# Reading the interface between a minibinder and riboflavin kinase

Riboflavin kinase is the enzyme that phosphorylates riboflavin to make flavin mononucleotide. The target here came from a fungus of the leotiomyceta, and its sequence may represent one domain of the protein.

Target sequence: MPPAIKEPRATIIGPASGPEAPYPLRLRGAVEKGFGRGSKQRPSPPSPSFPSLPSPESNHPPNPPKLGIPTANLPVTSAPWISTADSGVYFGWASLRLSSSHPSHPANDKDADEDAAELVPEERRKEGWRVFPMVMSIGYNPFYGNTLRSAEVHIMHSFPADFYGSQMALSILGYIRPEYDYVDKESLVKDIREDMAVAERSLEREAWRERRADGWLWGEEE

The binder was a 63-residue miniprotein that began as: MKIKVYNVILKYAGIYVYTEDQIFFVPDSTVDFLSSAIVEFDLEDKNGDITHVIFDLNKGEQL

Computed backbone of the complex, before any changes:
């Protein structure tokens, strides 16, 4: 099916002064390992894989995404706002609590640790939290007849290893577009690439970048 | 036996496969695109039997 909206898309979301109500919307959950095949059982957790950016060929991701756009599914049961949220594509900041052995852990990536030093105390960085830009889709879980929401997250970063079992925290800052059904992979990939570009342009503005300091992203309770 | 597929919806994380008895989720990492609109994947039923599926997303039909 073609996209629901045919007119030119917004290239940037929201005012330069920062996100507006009801944002931020917050969600947290563990990244779960998925099945290798389709089954009649409950949806498997997403299988995060190496991101779209090129990396040295010494990496061996277990199940590389065919679209080059890996996603993670999160449980949505702890977020009362999600039952009334519009279906569609959102953007914001995501953080992962990475294990100390993960190559992307702040202790193993000096650039990540130096960037974070301006945002949060060293104790939080040593716990393994790291913040990334993200796009995500909120829809309905088809296994429950459109009565249960679903959230699919793409973290806009190139990971050299998977991160199953890591905690993920989301600070959702805006809405990009409605949900579409796709009839070919080019249409899907084109829209996802534009979603990522819109998110990147929107998040690089000062009042939006500073939201990386949200304590929620660094393991704090609301 | 063979599982009849009457629709496939392509999303960010993979595909949702609609059959008479249930909906399956097939992660993107296990779906093969034979062309831009033709997908290939396996479904496993409750007995462990595997059905191989080729589906045309444009025509909305199993091949």
């Amino acid at each position: 099916m073609p996209p629901a909206i045919k007119e030119p898309r917004a290239t940037i979301i929201g005012p330069a002064s920062g996100p507006e109500a009801p944002y931020p919307l917050r969600l947290r959950g563990a990244v779960e390992k998925g099945f290798g095949r389709g089954s009649k059982q409950r949806p498997s957790p997403p299988s995060p894989s190496f991101p779209s950016l090129p990396s040295p060929e010494s990496n061996h991701p277990p199940n590389p995404p065919k679209l080059g756009i890996p996603t993670a599914n999160l449980p949505v049961t702890s977020a009362p706002w999600i039952s009334t949220a519009d279906s569609g594509v959102y953007f914001g900041w995501a953080s992962l609590r990475l294990s100390s052995s993960h190559p992307s852990h702040p202790a193993n990536d000096k650039d990540a640790d130096e960037d974070a030093a301006e945002l949060v105390p060293e104790e939080r960085r040593k716990e393994g939290w790291r913040v990334f830009p993200m796009v995500m889709s909120i829809g309905y879980n088809p296994f429950y007849g459109n009565t249960l929401r679903s959230a699919e997250v793409h973290i806009m970063h190139s990971f050299p290893a998977d991160f199953y079992g890591s905690q993920m925290a989301l600070s959702i800052l805006g809405y990009i577009r409605p949900e579409y059904d796709y009839v070919d992979k080019e249409s899907l990939v084109k829209d996802i690439r534009e979603d990522m570009a819109v998110a990147e342009r929107s998040l690089e503005r000062e009042a939006w970048r500073e939201r990386r300091a949200d304590g929620w992203l660094w393991g704090e309770e609301e | 036996m063979k599982i009849k597929v009457y629709n496939v919806i392509l999303k960010y994380a993979g595909i949702y496969v609609y059959t008479e008895d249930q909906i399956f989720f097939v992660p993107d990492s296990t779906v093969d695109f034979l062309s831009s609109a033709i997908v290939e994947f396996d479904l496993e039923d409750k007995n462990g039997d595997i059905t191989h599926v080729i589906f045309d997303l444009n025509k909305g039909e199993q091949l």

The site on the kinase combined strand residues such as Val89, Ser137 and Glu152 with loops around Gly38, Lys66 and Pro142. It also took in an acid-rich loop, Glu179 to Asp184, and the helix that followed.

All structures and binding effects described here came from computation rather than measurement. Each mutant was made from, and compared with, the best design so far, called the reference. Replacements always refer to the binder.

## The rim and the start of the target's helix

The first mutant, p.Lys46Glu, was predicted to bind about as well as the starting design. Lys46, in a binder loop, had no lasting partner, whereas glutamate lay against the target's Lys40 and formed a salt bridge. Such pairs often gain little when water competes for both charges, which may have applied here. The reference stayed unchanged.

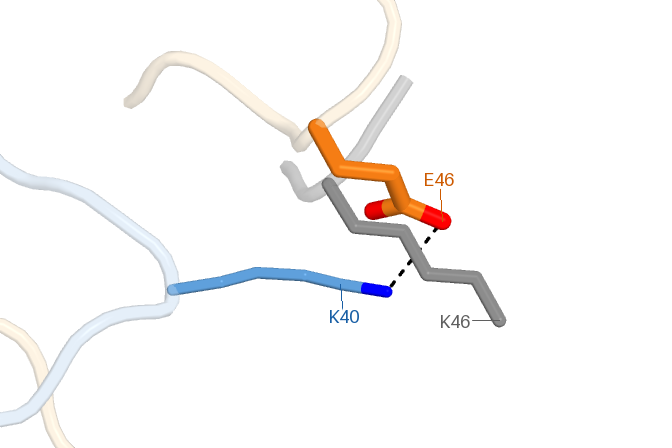
The p.Lys46Glu replacement beside target Lys40, with the old side chain in gray, the new one in orange and the target in blue. Throughout, dashed lines are the polar contacts of just the one model drawn; the text counts only contacts that most of the models share.

With p.Ser36Arg, the design was expected to be a weaker binder. Ser36, also in a binder loop, had shared a backbone hydrogen bond with the target's Lys185. The mutant could not be placed reliably, so its contacts offered no explanation, though arginine may have been too long for this spot. It was set aside.

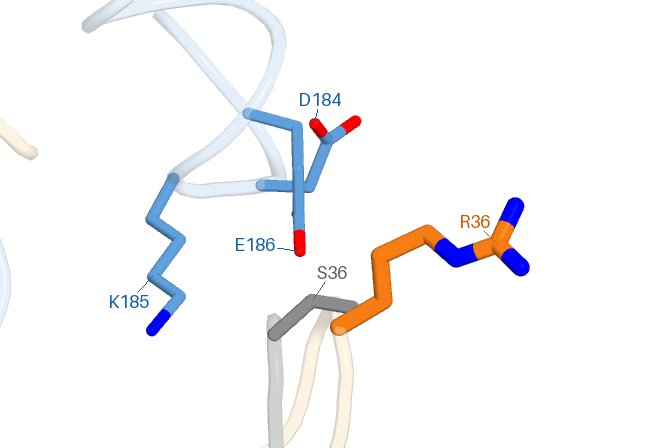
The p.Ser36Arg replacement with target Asp184, Lys185 and Glu186.

The p.Leu10His mutant was predicted to bind worse and was dropped. In the binder's first strand, Leu10 had rested against the target's Tyr182, Asp184 and Leu188. No dependable arrangement emerged with histidine, whose polar ring was plausibly a poor substitute for leucine's hydrocarbon surface.

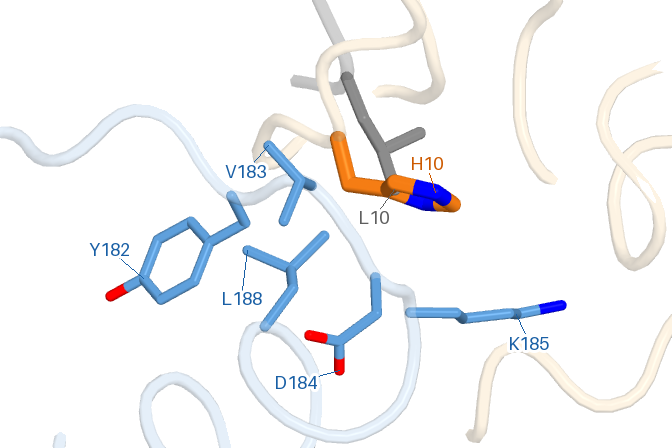
The p.Leu10His replacement among target Tyr182, Asp184 and Leu188.

Introducing p.Gln22Glu left predicted binding essentially unchanged. The binder's loop glutamine had made no persistent contact, while glutamate leaned on the target's Lys40. Once again, reaching that lysine brought no evident benefit, and the starting design remained the reference.

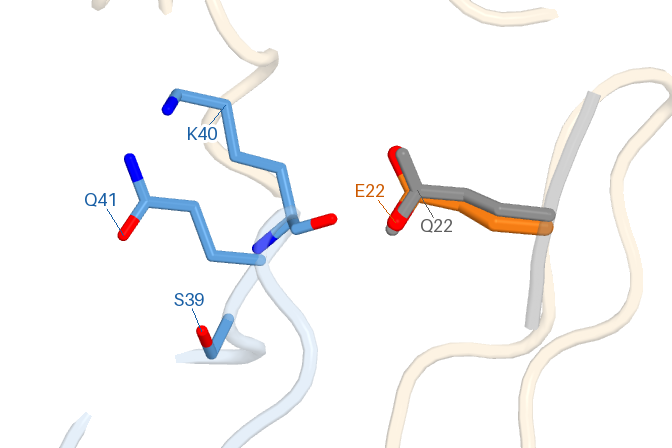
The p.Gln22Glu replacement near target Ser39, Lys40 and Gln41.

## The target's strands and acidic loop

The double mutant p.Pro27Arg + p.Ser36Asn was expected to be a far stronger binder. In the binder's third strand, Pro27 had only grazed the target's Phe35. Arginine formed a salt bridge with the target's Glu152 and a hydrogen bond to its Thr71 backbone. At binder position 36, asparagine kept serine's backbone bond to target Lys185, packed against Asp184 and Glu186, and added hydrogen bonds to the backbone of Lys185 and Glu186.

Both made chemical sense: arginine carries positive charge a long way, and a short amide can satisfy backbone groups exposed at the start of a helix. Since the replacements arrived together, neither could be given the credit alone. This mutant became the reference.

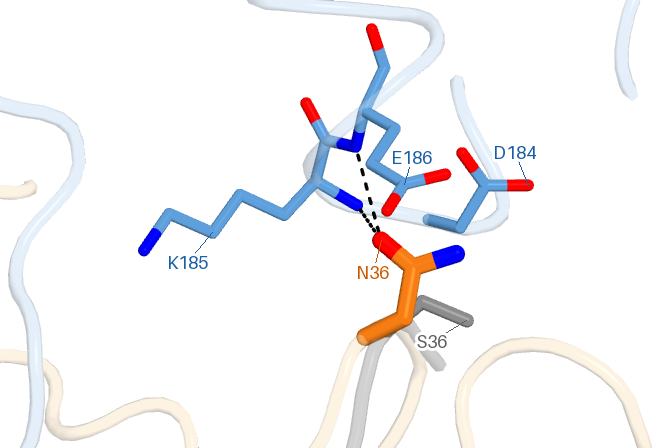
The p.Ser36Asn replacement with target Asp184, Lys185 and Glu186.

On that background, p.Leu10Val was predicted to bind far worse and was not kept. Valine preserved the backbone hydrogen bond and packing with the target's Tyr182, but lost leucine's contacts with Asp184 and Leu188. Valine is hydrophobic but a carbon shorter, so, taken with histidine, it suggested that the position needed both reach and a suitably shaped nonpolar surface.

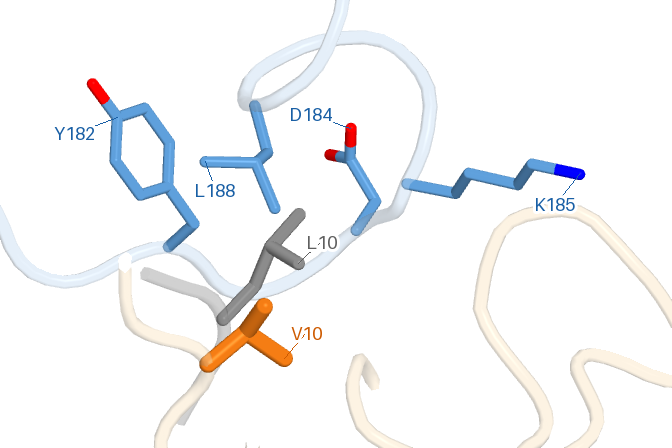
The p.Leu10Val replacement among target Tyr182, Asp184, Lys185 and Leu188.

Combining p.Tyr12Pro + p.Tyr16Glu gave what was expected to be a much weaker binder. From a binder loop, Tyr12 had nestled against the target's Val89, Ser137 and Ile192; proline merely brushed Ser137, Ile192 and their surroundings. In the binder's second strand, Glu16 retained only a trace of tyrosine's contact with target Pro142, and the whole binder shifted. Lost aromatic packing, proline's rigid backbone or the added charge could each have contributed. Neither replacement was retained.

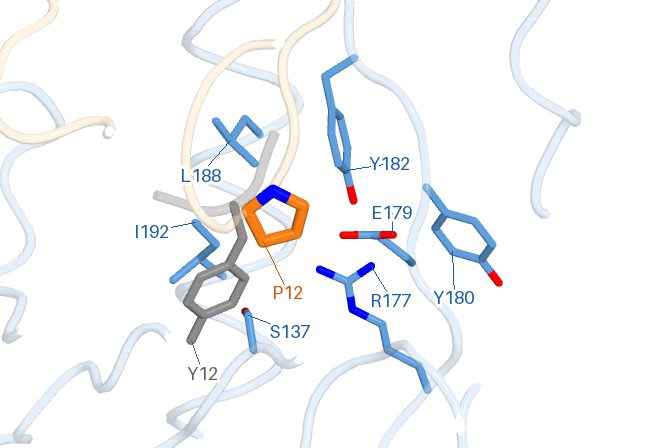
The p.Tyr12Pro replacement with target residues including Ser137, Tyr182, Leu188 and Ile192.

The single replacement p.Asn36Lys was predicted to make binding far worse. Asparagine had fitted against the target's Asp184 and Glu186 while bonding to the helix backbone, but the lysine mutant had no trustworthy placement. Those acids might seem to invite a positive charge, yet lysine and arginine both fared poorly, suggesting that size and hydrogen-bond geometry mattered more. The binder kept Asn36.

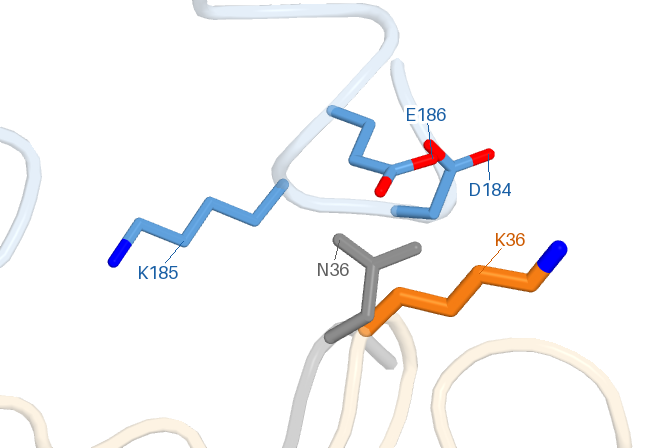
The p.Asn36Lys replacement beside target Asp184, Lys185 and Glu186.

## Loop contacts and charged partners

For p.Val26Asn + p.Thr30Trp, the expectation was a far weaker binder. Val26, in the binder's third strand, had lightly touched the target's Gly38, and Thr30, in the following loop, had lain against the target's Arg37. The mutant's position was too uncertain to reveal new contacts or to separate the effects of added polarity and added bulk. The reference stood.

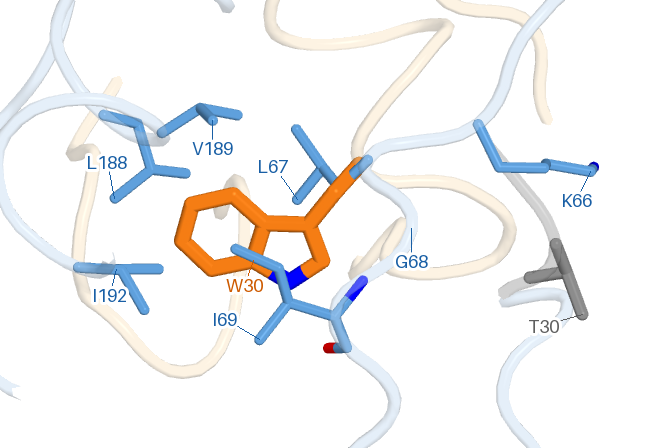
The p.Thr30Trp replacement laid onto the reference's pose, with target residues including Lys66, Leu67, Ile69 and Leu188.

The pair p.Lys11Ile + p.Arg27Asp was predicted to bind much worse and was discarded. Lys11, in the binder's first strand, had formed a salt bridge with the target's Asp181; isoleucine only skimmed Glu179 and Leu188. The binder's Asp27 lost arginine's links to target Thr71 and Glu152, scarcely reaching Arg37, and the binder moved. Removing positive charges that faced acidic partners was a likely cause, although the share of each replacement was unresolved.

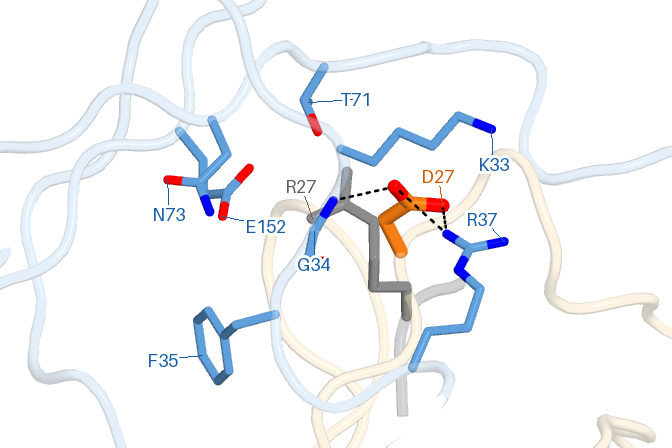
The p.Arg27Asp replacement with target residues including Arg37, Thr71 and Glu152.

Next, p.Gln22Lys + p.Asn36Glu was expected to be a weaker binder. In this reference, binder Gln22 had touched and hydrogen-bonded to the target's Gln41; lysine instead met target Phe143 as the binder changed position. The binder's Glu36 still bonded to the backbone of target Lys185 and Glu186 and packed against Lys185, but it brought negative charge close to Asp184 and Glu186. Repulsion was plausible, though not isolated from the change at position 22. Neither replacement went forward.

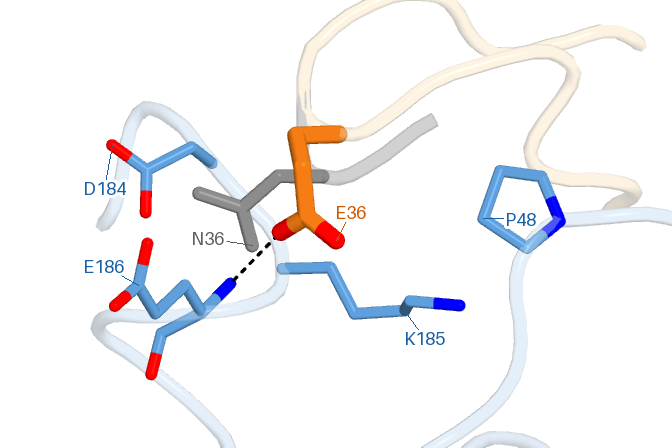
The p.Asn36Glu replacement near target Pro48, Asp184, Lys185 and Glu186.

## Around the target's Pro142, Thr71 and Arg37

The p.Tyr16Gln mutant was predicted to bind better and became the reference. Both tyrosine and glutamine, on the binder's second strand, rested against the target's Pro142, so the contacts did not explain the gain. An aromatic ring was evidently not required here.

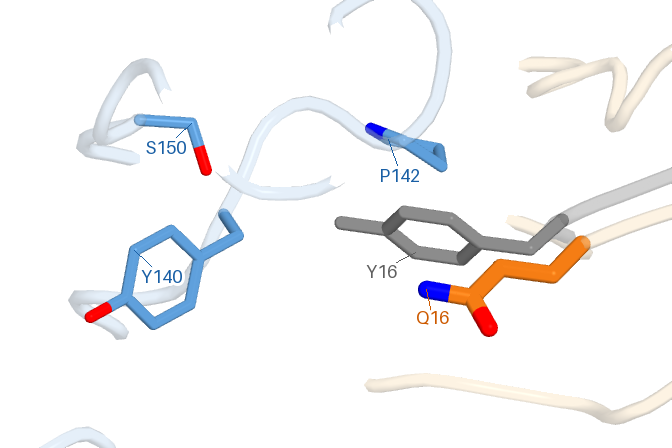
The p.Tyr16Gln replacement with target Tyr140, Pro142 and Ser150.

With p.Ala13Arg + p.Thr30Trp, the design was predicted to bind far worse. The binder's loop residue Ala13 had sat against target Glu152, whereas arginine lay on Thr71. Binder Thr30 only grazed target Lys66 in this reference, and tryptophan met Gln41 instead. The binder shifted, its Lys11 losing contact with target Glu179, its Tyr12 with target Thr71, and its Arg27 the bond to the Thr71 backbone. The larger side chains may have pushed it out of place. Both mutants containing Trp30 fared badly, but that replacement was never tested alone. The reference was retained.

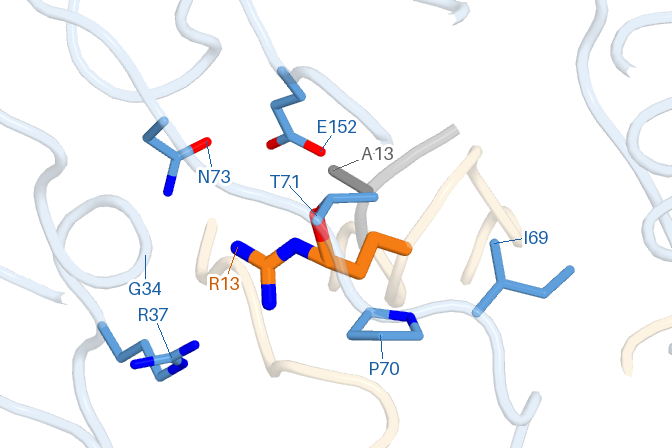
The p.Ala13Arg replacement with target residues including Thr71, Asn73 and Glu152.

On its own, p.Arg27Asn was expected to yield a weaker binder. Arginine had packed against the target's Gly34 and Phe35, hydrogen-bonded to both backbone and side chain of Thr71, and paired with Glu152. Asparagine made only glancing contact with Phe35, and a new backbone bond between binder Asp42 and target Gly38 did not compensate. This isolated a contribution from the binder's Arg27, probably through its length and charge, and arginine stayed.

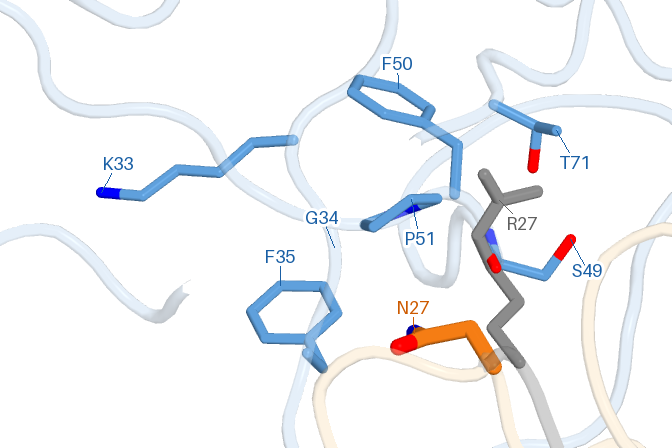
The p.Arg27Asn replacement with target residues including Gly34, Phe35 and Thr71.

The design carrying p.Thr30Gln was predicted to bind better. Where the binder's loop threonine had hardly reached target Lys66, glutamine lay along target Arg37 and hydrogen-bonded to its backbone. A longer, flexible amide apparently suited that gap, even though binder Lys11 lost its packing against target Glu179. The replacement was kept.

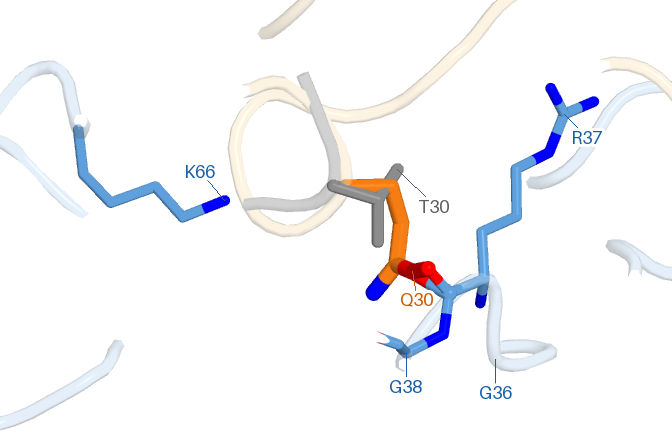
The p.Thr30Gln replacement beside target Gly36, Arg37, Gly38 and Lys66.

## The interface as a whole

The best design overall carried p.Tyr16Gln + p.Pro27Arg + p.Thr30Gln + p.Ser36Asn. It was expected to be a far stronger binder than the starting design, and its interface was modelled with confidence.

Final sequence: MKIKVYNVILKYAGIQVYTEDQIFFVRDSQVDFLSNAIVEFDLEDKNGDITHVIFDLNKGEQL

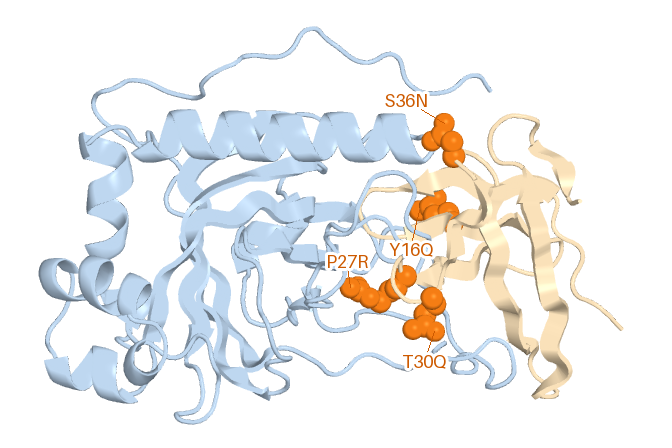
The final complex, with the target in pale blue, the binder in pale orange and the side chains that differ from the start as orange spheres.

The predictions favored a binder that combined nonpolar packing with well-placed polar groups. Leucine at position 10 reached the target's Tyr182 and Leu188, arginine at 27 joined its Thr71 and Glu152, and a compact asparagine at 36 engaged the start of its helix. Glutamine was preferred at 30, where it met the target's Arg37 backbone, and at 16, for unclear reasons.

The favored design also kept a positive Lys11 opposite target Asp181, an aromatic Tyr12 against target Val89, Ser137 and Ile192, and a small Ala13, although these binder positions were changed only in double mutants. The binder's Asp32 and Phe33 held the target's Lys66 loop but were never varied.

The predictions argued against valine or histidine at binder position 10, a short side chain at 27 and long charged residues at 36. Less certainly, they disfavored proline at 12 and great bulk at 13 or 30. New acidic contacts with the target's Lys40 offered no predicted advantage.